Nanobody substitutions against bacteriohemerythrin

The target is bacteriohemerythrin, a bacterial helical-bundle protein from a family of iron-containing oxygen binders. The site lies on its helices and mixes nonpolar and charged side chains.

Target sequence: MLKHNLYIIWKSDNELGIPVVDEQHRAIISVINTLHYFTIHNMGKEVLESILITLKEYTKYHFMLEENVMEMEGYPDFDHHQKLHNQLAIKMKQISSKIKIEHDPGELLKFLRDWWLNHICVEDRKYAEFINNKTGGV

Starting nanobody: QVQLQESGGGLVQAGGSLRLSCVASGRSVSRILSVWFRQAPGKERKFVAAIRRDTTYYAESVKGRFTISRDNAKNTVHLQMNSLKPEDTAVYYCHSFIYGASEDYWGKGTQVTVSS

Here is the predicted structure of the unmutated complex.
């Protein structure tokens, strides 16, 4: 009778109001929660690596979609936002290499939680609000 | 409305090649994000490759073997698959995102089967 605690609790006020983006954000959070679950239950290195590959590939796809939206809508801080996306990709590569050597996924889990919650709630909200103001204001 | 139709699947021996096509109608593929996904039996749909403008990205399992490209004159996205392996066996789906439509667009899929 195991207690199932989610590492990241997704709340409705985390949603940006762009359905495909919100769906992808929920999917990313779900993958991170799966990584955490399998880490605390010691499900083996091969399973953890498979989940990490899935997260990396989905993240890149998600960033290409967001960058497409930002460019098409003319979001003025697009270059800064894209830099944040590139920095995550670099950091994930570094941490993934470290896990293969040091066997400590806890640093990665904390990094992913903190980065994704801040990115969605602060950085992605900025472009979502820009888009909403463009359609409704001067 | 965007409609997507995949073609080019089939049965091929390991080491062989196939070229998938995804013909779009309703919108030009030159400015949208186009993606190939694949789904093996009993598995979740997985990313394969994406293209937007001149930028491409590939899953690690297909990098170096698959090439995504776009033919703007025919409004078609292609996936050239070389050095095919039994692990590449799946239904391949074409996917396009057009912001402002509130919906994603998916093709019906084309079966690729790689025999050993």
């Amino acid at each position: 009778m195991l207690k199932h605690n989610l590492y990241i609790i997704w709340k409705s006020d985390n949603e940006l109001g762009i359905p495909v983006v919100d769906e992808q954000h929920r999917a990313i959070i779900s993958v991170i929660n799966t990584l955490h679950y399998f880490t605390i239950h010691n499900m083996g290195k091969e399973v953890l690596e498979s989940i990490l590959i899935t997260l990396k590939e989905y993240t890149k796809y998600h960033f290409m979609l967001e960058e497409n939206v930002m460019e098409m809508e003319g979001y003025p801080d697009f270059d800064h936002h894209q830099k944040l996306h590139n920095q995550l990709a670099i950091k994930m590569k570094q941490i993934s290499s470290k896990i293969k050597i040091e066997h400590d996924p806890g640093e990665l889990l904390k990094f992913l939680r903190d980065w994704w919650l801040n990115h969605i709630c602060v950085e992605d909200r900025k472009y979502a609000e820009f888009i909403n103001n463009k359609t409704g204001g001067v | 409305q965007v409609q997507l139709q995949e073609s080019g699947g089939g049965l091929v021996q390991a080491g062989g090649s196939l070229r998938l096509s995804c013909v779009a109608s309703g919108r030009s593929v030159s400015r949208i994000l186009s993606v190939w996904f694949r789904q093996a039996p009993g598995k979740e749909r997985k990313f394969v490759a994406a293209i937007r403008r001149d930028t491409t990205y590939y899953a690690e399992s297909v990098k170096g073997r698959f090439t995504i490209s776009r033919d703007n004159a025919k409004n078609t996205v292609h996936l050239q698959m070389n050095s095919l392996k039994p692990e590449d066996t799946a239904v391949y789906y074409c996917h396009s995102f057009i912001y402002g439509a509130s919906e994603d667009y998916w093709g019906k899929g084309t079966q690729v089967t790689v025999s050993s």

Numbering is sequential along each chain, without an antibody scheme. All structures and outcomes here are computed predictions, not measurements.

The site includes the target's Val20, Tyr61, Met64 and Leu65, with Glu57, Lys60, Asn68 and Glu71 nearby. Every substitution is in the nanobody, and each candidate is compared with the running best, initially the starting sequence.

A59Y changes a CDR2 alanine that grazes the target's Glu57. It is expected to reduce affinity sharply. The complex has no reliable predicted pose, possibly because a large ring does not fit here.

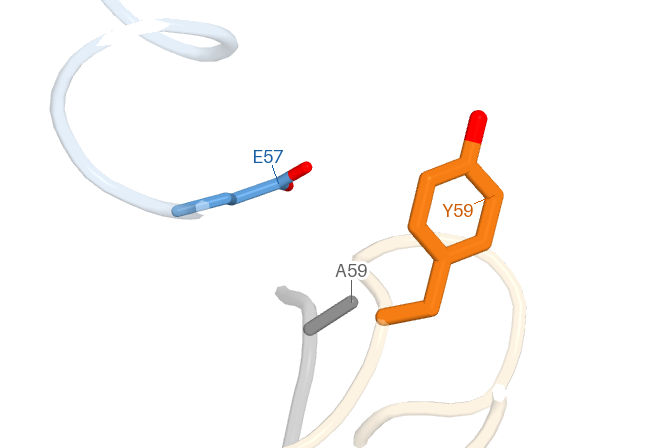
A59Y near the target's Glu57, with the old side chain gray, the new one orange and target residues blue. Throughout, dashed lines are the polar contacts of just the one model drawn; the description keeps to bonds found in a majority of the models.

L33R replaces a CDR1 leucine resting against the target's Met64 and Leu65. A large loss of affinity is predicted. No dependable pose emerges, and a long, charged side chain probably suits this nonpolar patch poorly.

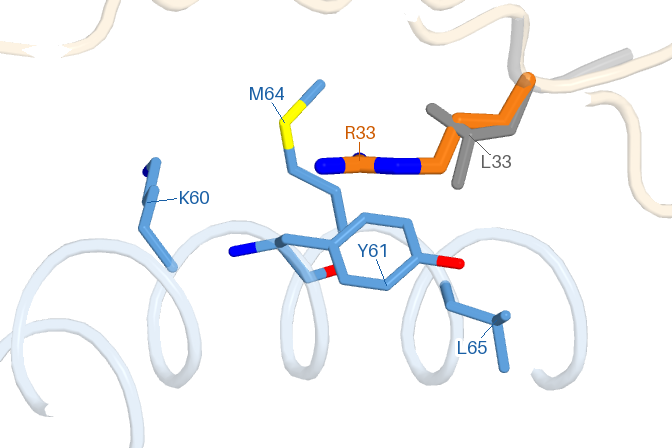
L33R laid onto the earlier design's pose, with the target's Lys60, Tyr61, Met64 and Leu65.

D104W alters a CDR3 aspartate that only brushes the target's Val20. This candidate is expected to reduce affinity, even though the tryptophan lies against the target's Val20, Tyr61 and Leu65. Its bulky double ring may be awkward to accommodate.

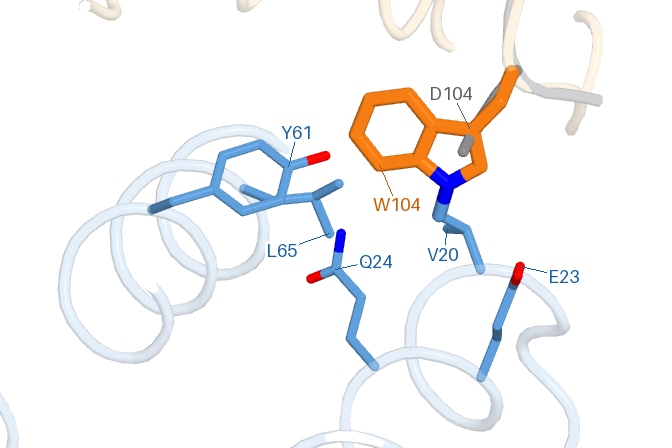
D104W with the target's Val20, Tyr61 and Leu65.

A50F enlarges a CDR2 alanine in contact with the target's Met64. Predicted affinity falls. The ring reaches the target's Lys60, Tyr61 and Met64, and the nanobody's Arg52 and Thr55 also meet Met64. The added contacts do not explain the loss, though crowding might.

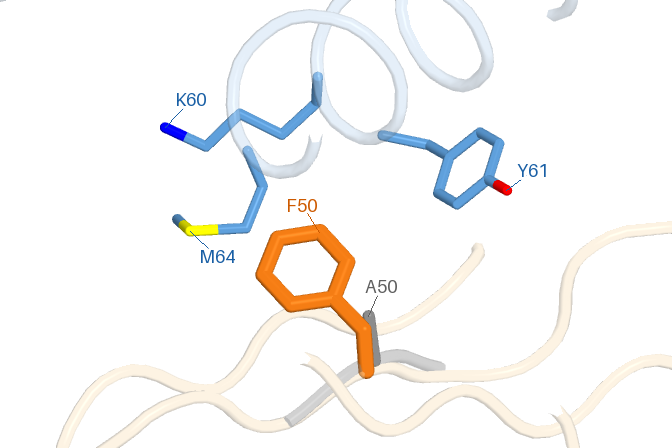
A50F with the target's Lys60, Tyr61 and Met64.

F97V shrinks a CDR3 phenylalanine that covers the target's Val20, Leu65 and Val69. Affinity is expected to stay about the same, and Phe97 is retained. Valine keeps only the Leu65 contact, suggesting that the ring's wider reach is dispensable.

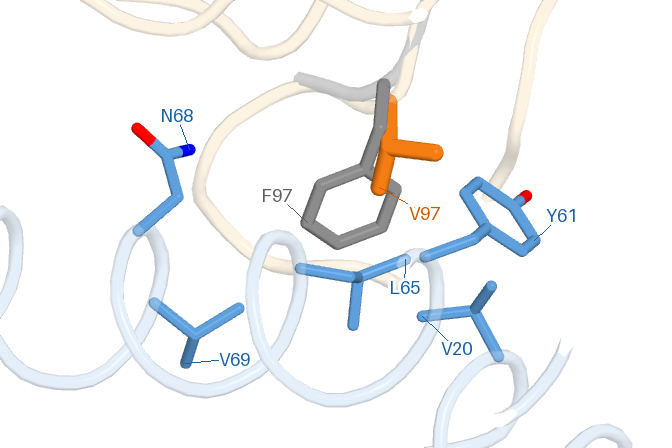
F97V with the target's Val20, Leu65 and Val69.

L33W returns to the leucine on the target's Met64 and Leu65. The expected result is much weaker binding, and the pose becomes uncertain. Tryptophan is largely nonpolar, so size or shape is the likelier problem.

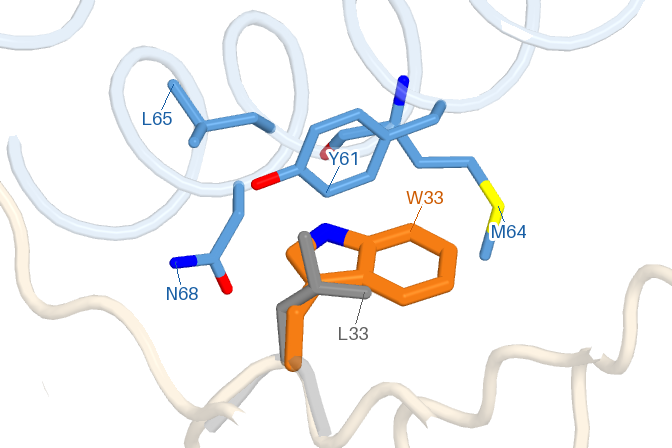
L33W laid onto the earlier design's pose, with the target's Tyr61, Met64, Leu65 and Asn68.

R52F replaces a CDR2 arginine that lies against the target's Asn68, hydrogen-bonds to it and forms a salt bridge with Glu71. It is expected to reduce affinity greatly. No pose is well supported, plausibly because phenylalanine can supply neither polar interaction.

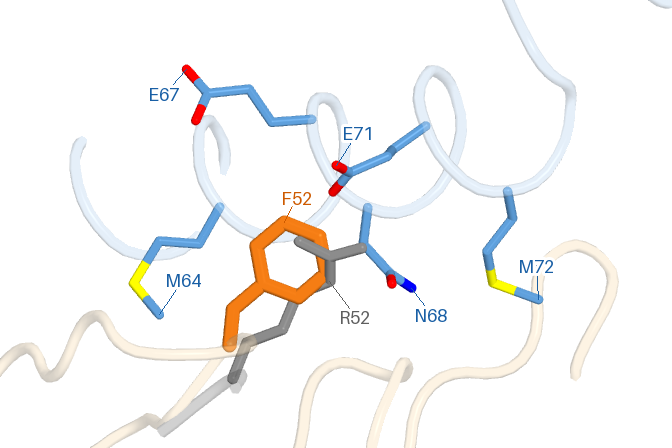
R52F with the target's Met64, Glu67, Asn68 and Glu71.

V35I+F97L changes both the CDR1 valine touching the target's Tyr61 and the phenylalanine over its Val20, Leu65 and Val69. Predicted affinity drops steeply, and the nanobody cannot be placed with confidence. Since position 97 tolerates valine, crowding by Ile35 is a possibility, but the pair does not separate the effects.

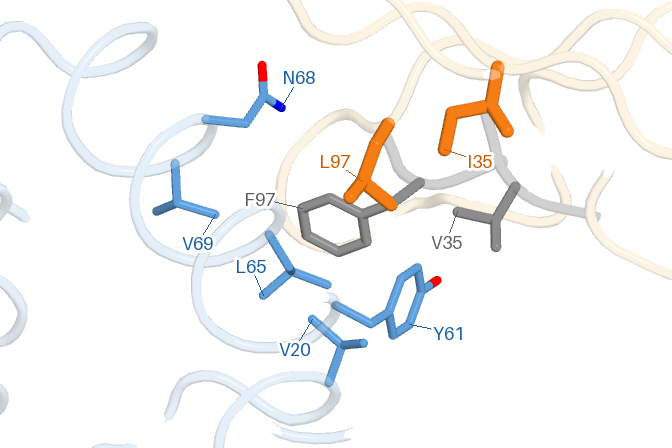
V35I+F97L with the target's Val20, Tyr61, Leu65 and Val69.

R52G removes the side chain that engages the target's Asn68 and Glu71. This substitution is expected to reduce affinity, and again the pose is unresolved. Glycine adds no bulk, so losing the arginine's interactions seems costly in itself.

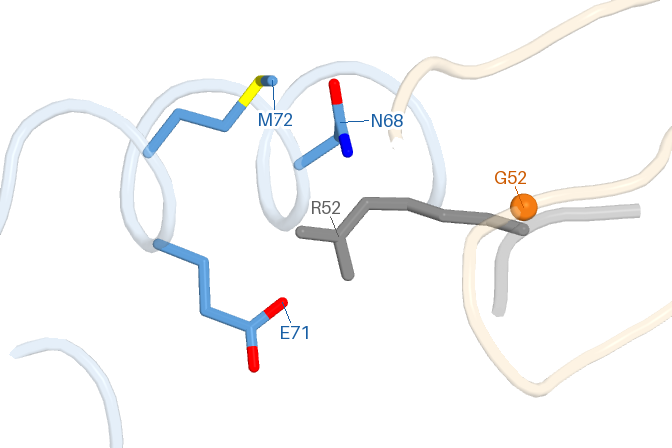
R52G with the target's Asn68, Glu71 and Met72.

F97L+A101D changes the phenylalanine on the target's Val20, Leu65 and Val69, along with a CDR3 alanine that has no consistent target contact. Little change in affinity is expected, and neither substitution is kept. Leu97 touches Leu65, while Asp101 makes no lasting contact. The apparent tolerance of Leu97 adds to the suspicion of Ile35 in the earlier pair.

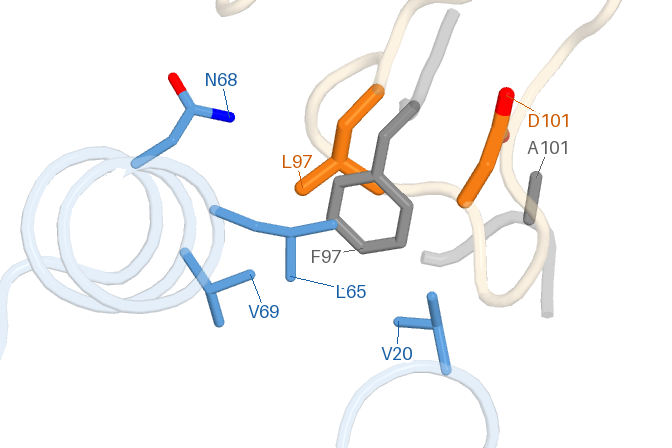
F97L+A101D with the target's Val20, Leu65, Asn68 and Val69.

I32S replaces a CDR1 isoleucine with no persistent target contact. It is expected to enhance affinity and becomes the running best. Serine only skims the target's Asn68, too little to explain the gain. A small polar residue may help the neighboring Leu33 settle.

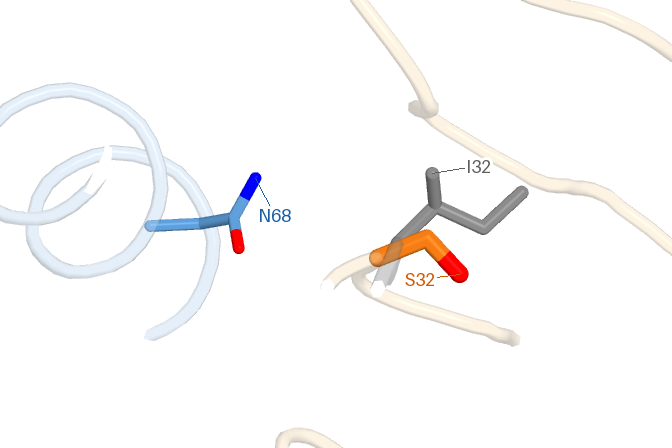
I32S near the target's Asn68.

G100R adds a side chain at a CDR3 glycine that does not steadily touch the target. Predicted affinity is essentially unchanged, so glycine stays. The arginine forms a salt bridge with the target's Glu73, and the nanobody's Tyr99 gains contact with Val69. Solvent exposure or lost backbone freedom may offset these additions.

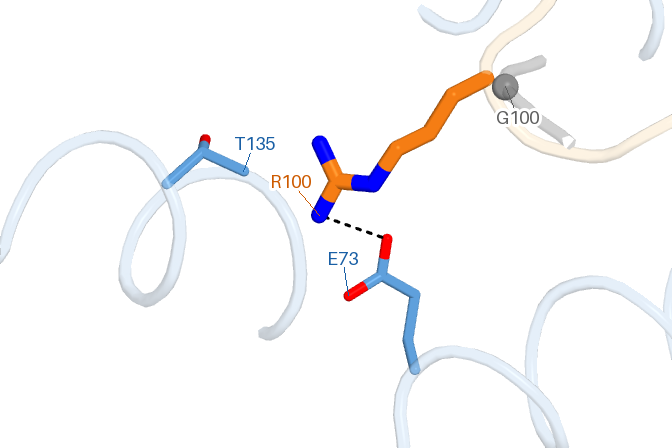
G100R with the target's Glu73 and Thr135.

A59R revisits the alanine at the edge of the target's Glu57. It is expected to reduce affinity severely and yields no trustworthy pose. Arginine could in principle pair with the glutamate, but as with tyrosine, there may be too little room.

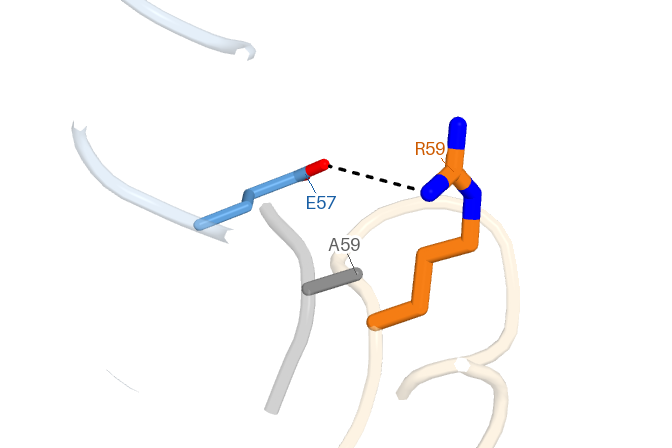
A59R near the target's Glu57.

L33F replaces the leucine that now contacts the target's Met64, Leu65 and Asn68. Much lower affinity is predicted, with no settled pose. Arginine, tryptophan and phenylalanine are all larger than leucine, which points to a snug fit here.

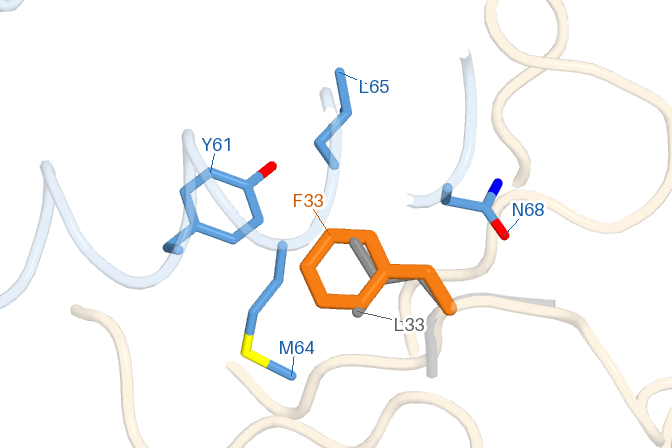
L33F with the target's Tyr61, Met64, Leu65 and Asn68.

R52E reverses the charge of the arginine, which in the running best lies along the target's Glu67 and Asn68 and pairs with Glu71. A major reduction in affinity is expected. The pose is again doubtful, consistent with a lost salt bridge and repulsion from the target's glutamates.

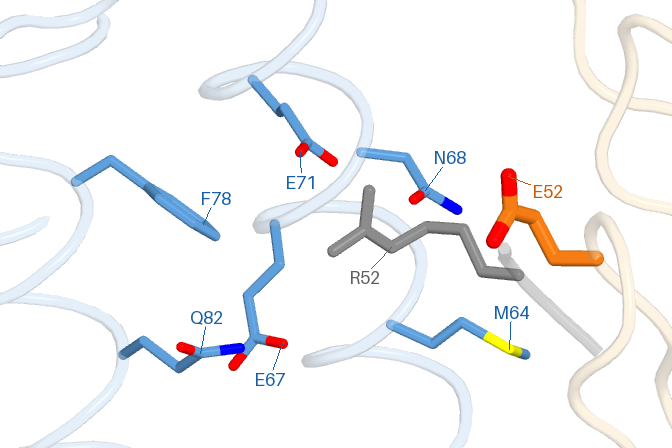
R52E with the target's Glu67, Asn68 and Glu71.

I98F+Y99R changes neighboring CDR3 residues that each lightly touch the target's Met72 in the running best. The pair is expected to enhance affinity and is carried forward with I32S. Phe98 has no stable target contact, and Arg99 still only grazes Met72. However, the backbone of the nanobody's Gly100 now hydrogen-bonds to the target's Asn68, and its Ala101 rests on Leu65. The loop may be better seated, though neither substitution can be credited alone.

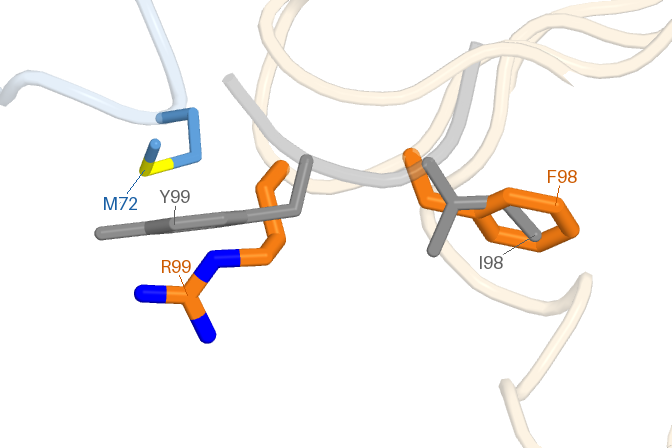
I98F+Y99R near the target's Met72.

D104F replaces the CDR3 aspartate, which now has no regular target contact. This candidate is expected to enhance affinity and becomes the running best. The ring sits against the target's Val20, plausibly covering nonpolar surface with less bulk than tryptophan. Tryptophan was tried before the other CDR3 changes, however, so loop context may also matter.

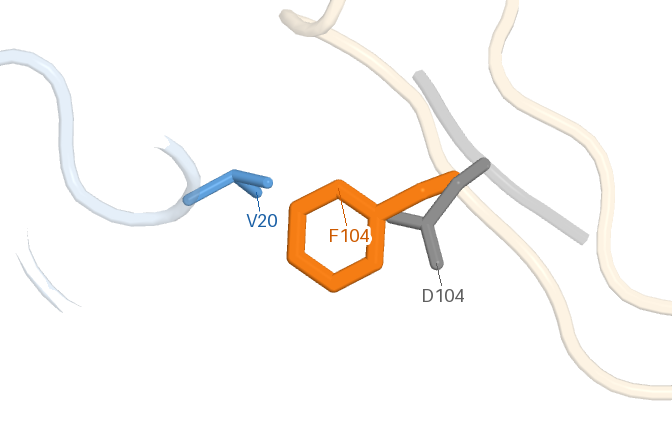
D104F with the target's Val20.

The best design overall is I32S+I98F+Y99R+D104F. It has a confidently predicted interface and is expected to bind much more strongly than the starting nanobody.

Final nanobody: QVQLQESGGGLVQAGGSLRLSCVASGRSVSRSLSVWFRQAPGKERKFVAAIRRDTTYYAESVKGRFTISRDNAKNTVHLQMNSLKPEDTAVYYCHSFFRGASEFYWGKGTQVTVSS

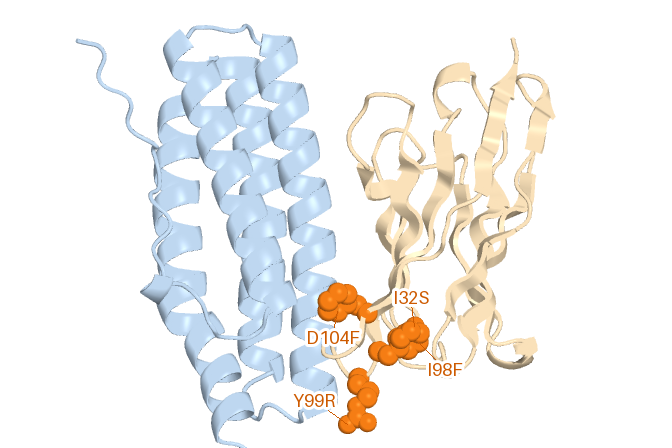
The whole final complex, with the target pale blue, the nanobody pale orange and side chains that differ from the start as orange spheres.

The predictions favor a close nonpolar fit over the target's Tyr61, Met64 and Leu65. On the nanobody, that means leucine at 33, alanine at 50 and, less certainly, valine at 35. Its Phe37 and Phe47 also contact Tyr61, while Tyr57 and the Glu60 backbone meet the target's Glu57, although these positions were not varied. Toward the target's Asn68 and Glu71, the predictions favor arginine at 52, with the untested Arg53 also pairing with Glu71.

The modelled gains come from around this core: serine at 32, the Phe98 and Arg99 pair, and phenylalanine at 104 against the target's Val20. Position 97 appears to accept smaller nonpolar side chains that still reach the target's Leu65. The predictions argue against bulky residues at 33, 50 and 59, tryptophan at 104, and giving up the positive charge at 52. Extra contacts alone are no assurance of higher predicted affinity.